A binder for this site on a Sel1 repeat family protein from Pseudomonas has to cover a chemically mixed surface, where aromatic and aliphatic side chains lie among arginines and carboxylates. Burying the nonpolar groups is useful only if the nearby charges keep access to water or find suitable partners. All structures and binding outcomes here came from computation, not experiment.

The target sequence was: MPMRSVIILLALVANFAAAEATSSSAMELEAHIASSLSQGDEDGAGVSLAELKALACSGDPIAASRVGRMYLFGNGMLARDLDRARSFLSAAAMRGVPKSAADLVVTIISSSRALDDLREAAKWIKVAQFIDGPEATETTTELLRLAAGSMDLTVGYQAGARWIQNYRNKGGVNENRPCTSS

The starting 69-residue minibinder was: MRDLIEEAADEFLKKLQKIDDPEERDELLDEVLDFIMEEYQANKDLPLSPEEDIFYDMLEFFVEYFRDE

Changes refer to the binder, and each design was compared with the baseline, the best design up to that point.

Design 1, Y56E, was predicted in the computational screen to weaken binding greatly. Y56, on binder helix 3, had hydrogen-bonded to target D103 and rested against V106. The variant had no reliable placement, plausibly because glutamate removed the ring and brought negative charge toward an aspartate.

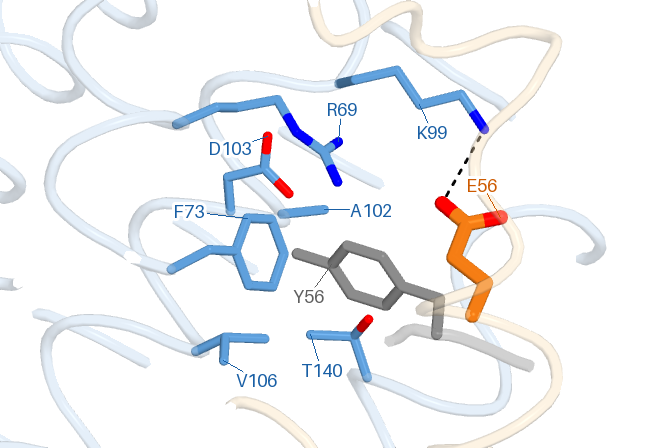
Y56E, with the old side chain gray, the new one orange, and target residues including D103 and V106 blue. Throughout, dashed lines are the polar contacts of just the one model drawn; the discussion ignores those that don't recur across predictions.

With D26Y, D53Q and F55M in design 2, predicted binding fell sharply. D26 had only grazed the target, but D53 had formed a salt bridge with target R69, and F55 had lain against F73 and V106. No dependable complex emerged, and the losses of charge and ring could not be weighed separately.

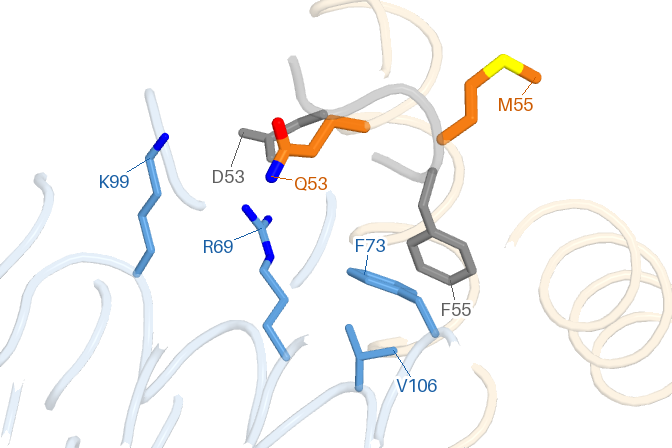
F55M and D53Q overlaid on the earlier pose, with target R69, F73 and V106.

According to the structural model, D30S and Q41R in design 3 decreased binding. On helix 2, D30 had paired with target R113, and Q41 had hydrogen-bonded to the backbone of target F73. The new arrangement was uncertain. Removing an acid and adding a base may have suited this arginine-bearing surface poorly.

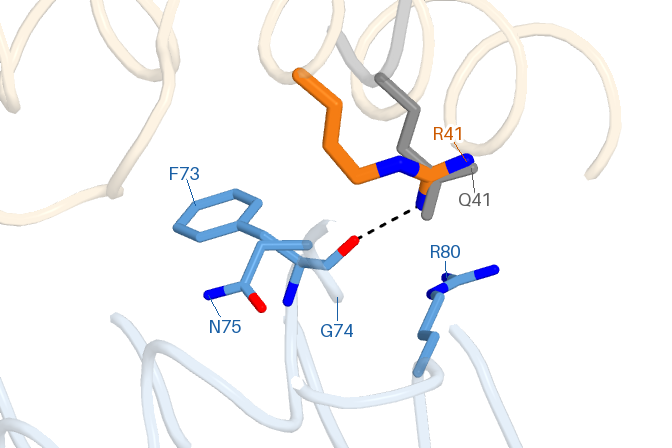
Q41R with target F73, G74, N75 and R80.

Design 4, carrying D26A, M37H and Y56L, left predicted binding far below the baseline, without a trustworthy pose. M37 had pressed against target F73 and R80, and histidine was a more polar, less flexible replacement. Leucine could not reproduce the hydrogen bond from Y56 to target D103. Either could have contributed.

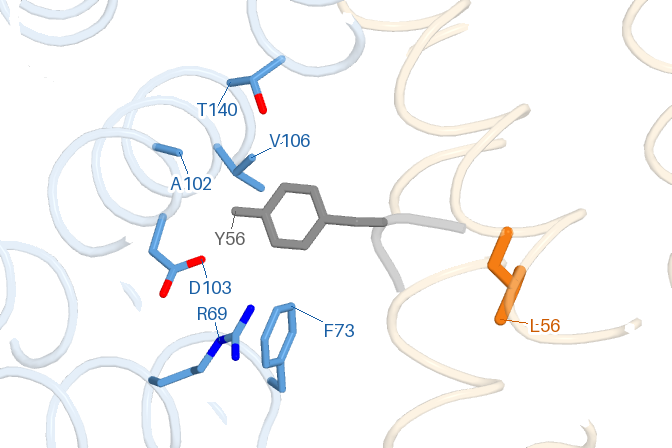
Y56L on the earlier pose, near target F73, D103 and V106.

Design 5 combined L29K, Y56F, E60D and R67Q and was predicted to weaken binding severely. Lysine put charge where L29 had touched target R113 and A147, and phenylalanine lacked the hydroxyl of Y56. E60 had met target T139, while R67 had formed salt bridges with E138 and E142. With no settled pose, no single cause stood out.

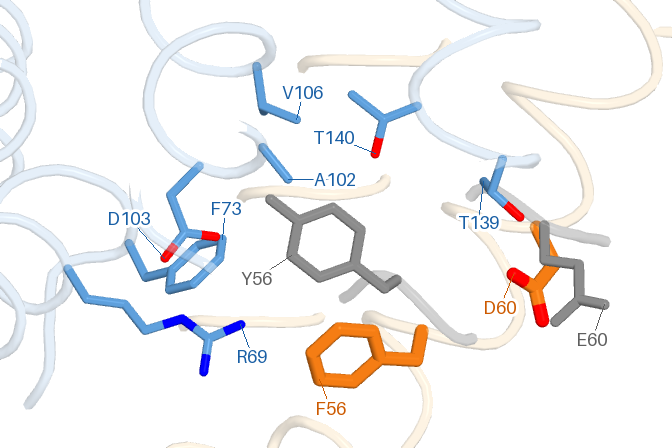
Y56F and E60D on the earlier pose, with target D103, V106 and T139.

When design 6 introduced L29F and D53I, modelled binding dropped steeply. The binder could not be placed with confidence. A rigid ring may have crowded the space beside target A147, and isoleucine could not maintain the salt bridge to target R69.

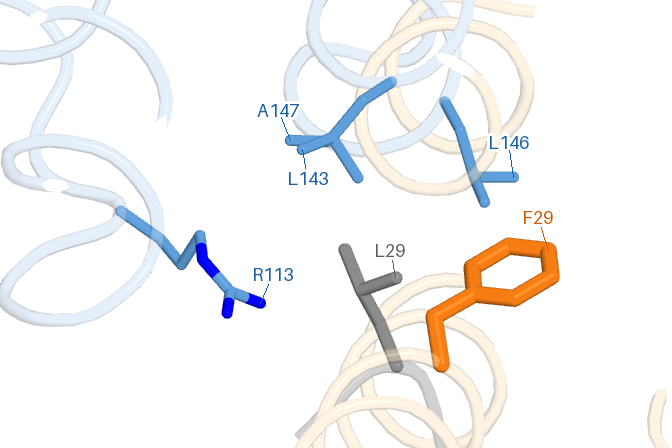
L29F on the earlier pose, among target R113, L143, L146 and A147.

In the model, design 7's L33F, D53W and F55L decreased binding greatly and left the pose unresolved. L33 had lightly touched target I109, S110, R113 and L143, so there may have been little room for a ring. The design also gave up the acid facing target R69 and the ring against F73.

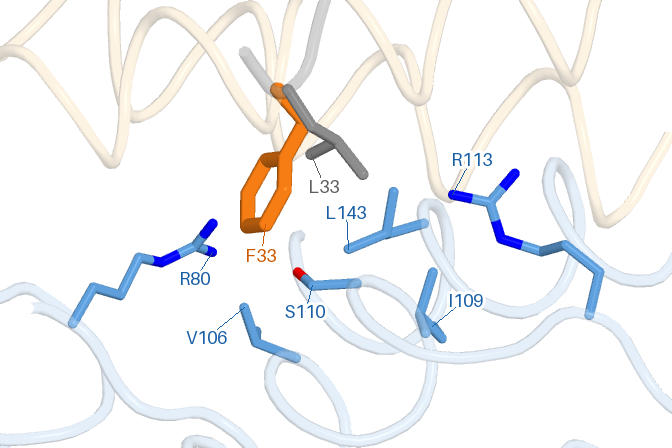
L33F on the earlier pose, near target I109, S110, R113 and L143.

Design 8, with D26A, Y40F and F55Y, put predicted binding above the baseline. A26 made a backbone hydrogen bond to target R113. F40 still met target F73, and Y55 still met F73 and V106, so both swaps preserved aromatic packing. Binder L29 gained target L143, while V63 lost T139. No change could be credited alone, and all three entered the baseline.

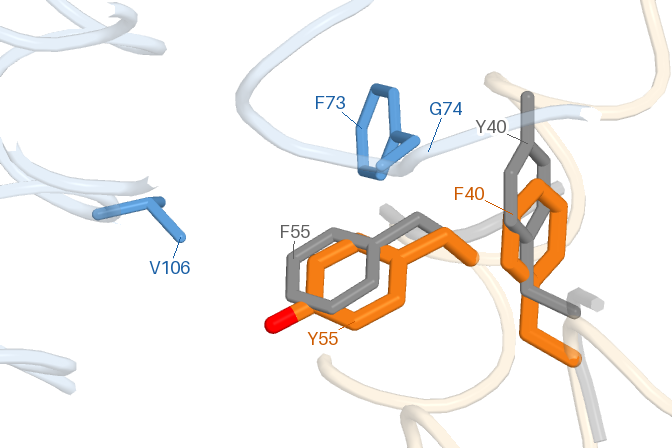
F55Y and Y40F with target F73, G74 and V106.

Design 9 applied Y56E to this new baseline and was again predicted to weaken binding greatly, with no credible pose. The repeat supported the inference that target D103 and V106 favored a hydrogen-bonding ring over a carboxylate.

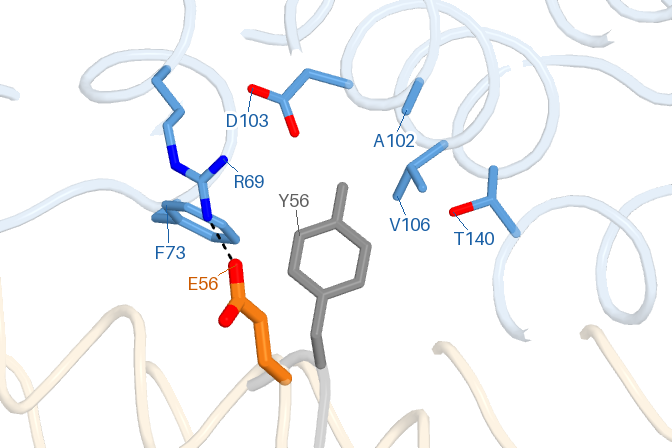
Y56E near target F73, D103 and V106.

With D30A, F40Y, L48F and D53E in design 10, computed binding went up. Loop residue L48 had by then only brushed target I33 and A34, whereas F48 lay against both, plus L37, M70 and N75, plausibly covering more nonpolar surface. A30 traded the salt bridge with target R113 for packing against S110, and the restored Y40 stayed on F73.

E53 made no lasting contact, but D53 had already drifted to the margin of target R69. Neither original salt bridge therefore seemed essential here. Binder R25 also gained a hydrogen bond to the backbone of target L146, while A26 lost its bond to R113. All four changes were kept, their individual effects unknown.

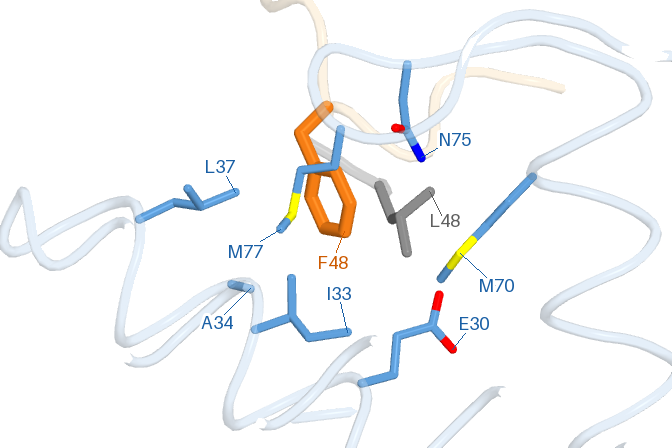
L48F with target I33, A34, L37, M70 and N75.

According to the model, L29I alone, in design 11, increased binding greatly and was carried forward. Leucine had touched target I109, L143, L146 and A147, but isoleucine retained only the last two, so local contacts did not explain the gain. Its β-branched shape may have reseated helix 2, since binder Y40 and K44 gained hydrogen bonds to target N75 and the G74 backbone, respectively. Salt bridges to target R80 and E138 were lost.

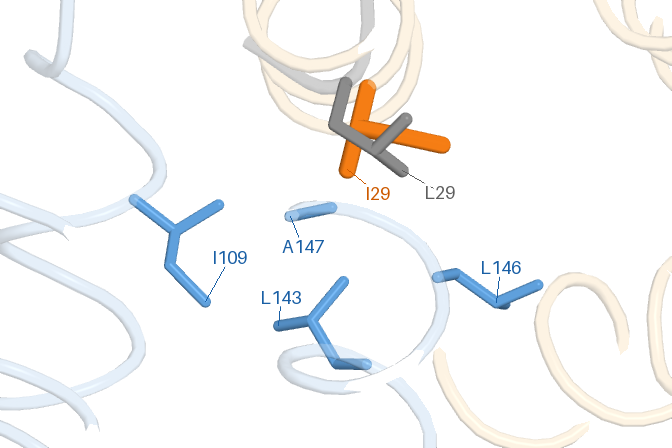
L29I beside target I109, L143, L146 and A147.

Design 12, E69R, left predicted binding about level with the baseline and was not adopted. The binder's terminal E69 had made a backbone hydrogen bond to target R145, whereas arginine found no steady partner. Binder R67 also lost its bond to R145, but an unfavorable approach of binder R25 to that arginine disappeared, perhaps compensating.

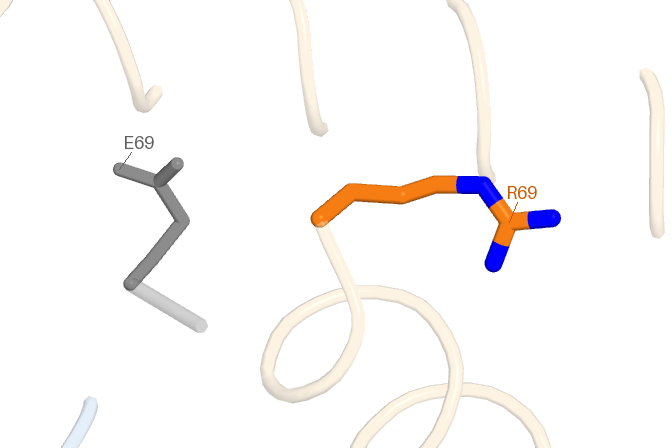
E69R, with the old binder laid onto the new pose and no target residue close enough to draw.

Design 13, with A26L, Y40K and E60R, was predicted to weaken binding substantially and yielded no convincing complex. A26 and E60 had been marginal contacts, but Y40 had both packed against target F73 and hydrogen-bonded to N75. Replacing that ring with a flexible cation was a plausible, though unisolated, cause.

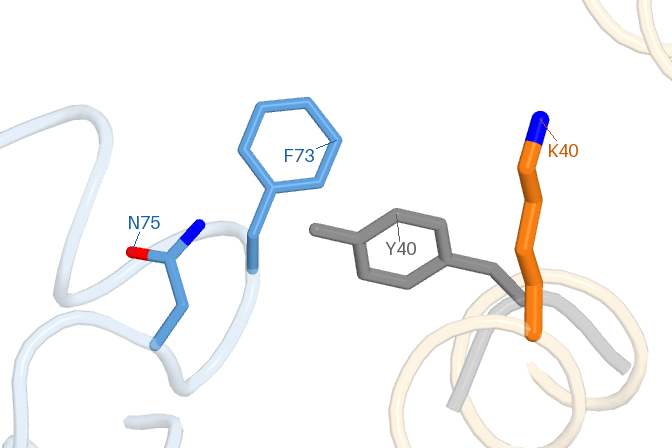
Y40K on the earlier pose, beside target F73 and N75.

After F48L, E52R and V63W in design 14, expected binding plunged and the pose became unreliable. F48 had covered target A34, N75 and G76, and E52 had touched F73 while hydrogen-bonding to N75. V63 had nestled among target T139, E142, L143 and L146, where tryptophan was probably too bulky, although any of the three changes could have mattered.

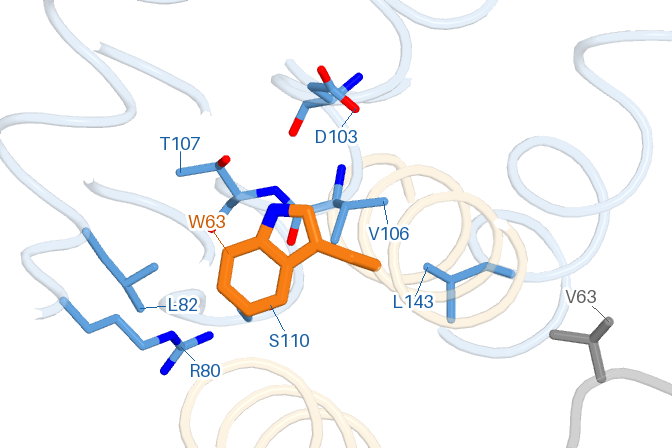
V63W on the earlier pose, with target V106, S110 and L143.

In the structural model, design 15's F66H and E69R decreased binding sharply. H66 still touched target L146, as F66 had, while hydrogen bonds to target N75 and R145 were lost and salt bridges to R80 and E138 returned. Because E69R alone had been roughly neutral, F66H was the likelier cause, suggesting that target L146 preferred a nonpolar ring.

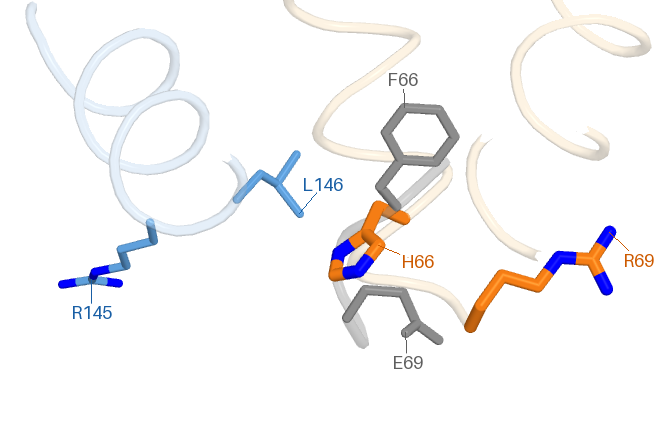
F66H and E69R with target R145 and L146.

Design 16, E38D with P50E, raised predicted binding over the baseline, and both changes were retained. Neither position, on helix 2 and in a loop respectively, held a steady target contact before or after, so any effect was presumably indirect. Elsewhere, binder E27 gained a salt bridge to target R113, and A26 and A30 settled against the same arginine.

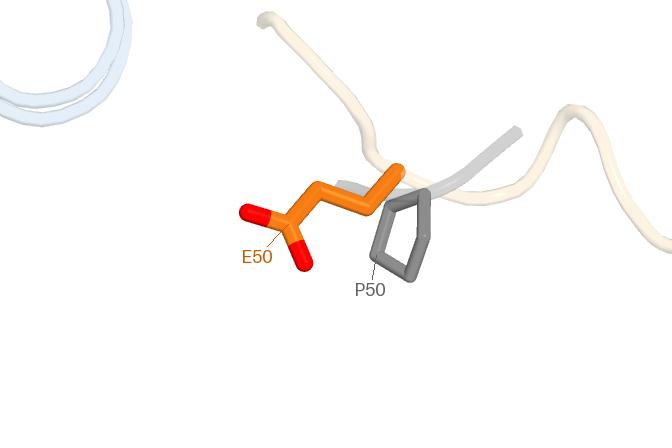
P50E, with no target residue near enough to draw.

Design 17, combining L33N, E52I and Y56K, was predicted to weaken binding greatly, and no firm pose was found. Asparagine put a polar group where L33 had packed against target I109, S110 and L143. Isoleucine could not make the hydrogen bond from E52 to target N75. Lysine might have paired with target D103 but offered no ring for F73 and V106.

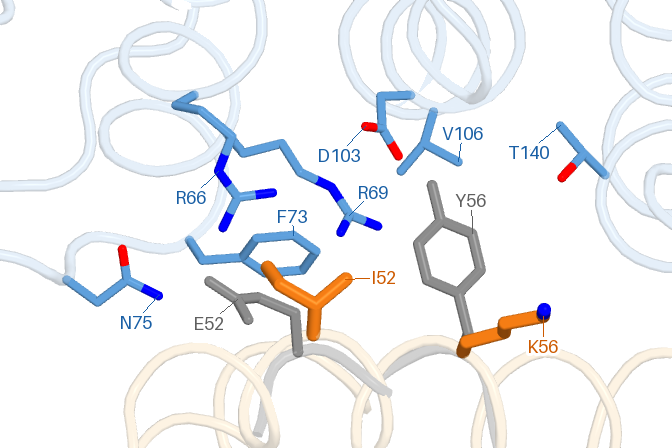
Y56K and E52I on the earlier pose, with target F73, N75, D103 and V106.

The best overall was design 16, which had a confidently modelled interface and far stronger predicted binding than the start. It carried D26A, L29I, D30A, E38D, L48F, P50E, D53E and F55Y.

Its sequence was: MRDLIEEAADEFLKKLQKIDDPEERAELIAEVLDFIMDEYQANKDLPFSEEEEIYYDMLEFFVEYFRDE

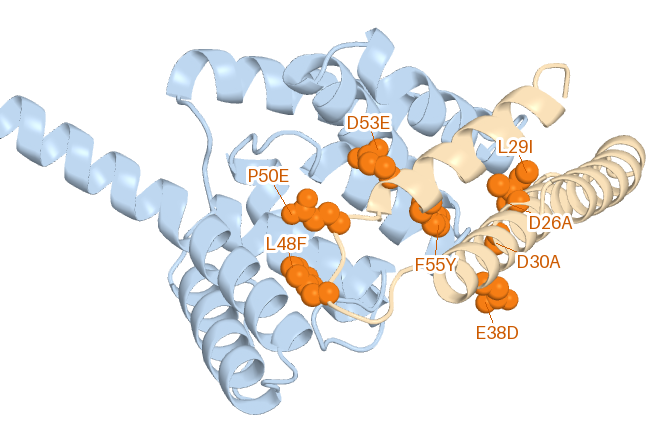
The final complex, with the target pale blue, the binder pale orange, and side chains differing from the start as orange spheres.

The predictions favored aromatic binder residues at positions 40, 55 and 56 around target F73 and V106, with tyrosines at 40 and 56 also hydrogen-bonding to N75 and D103. They favored isoleucine at 29 against target L146 and A147, and phenylalanine at 66 against L146. The best design also placed F48 over target I33, A34 and M70, aliphatic L33, L59 and V63 around target L143, and small A26 and A30 with acidic E27 beside target R113, although these were never tested singly.

The predictions argued most clearly against an acid at 56 and, less directly, a polar ring at 66. Larger rings at 29, 33 or 63 and lysine at 29, 40 or 56 appeared only in unfavorable combinations. Overall, the models favored well-fitted nonpolar packing edged by hydrogen bonds over preserving every salt bridge.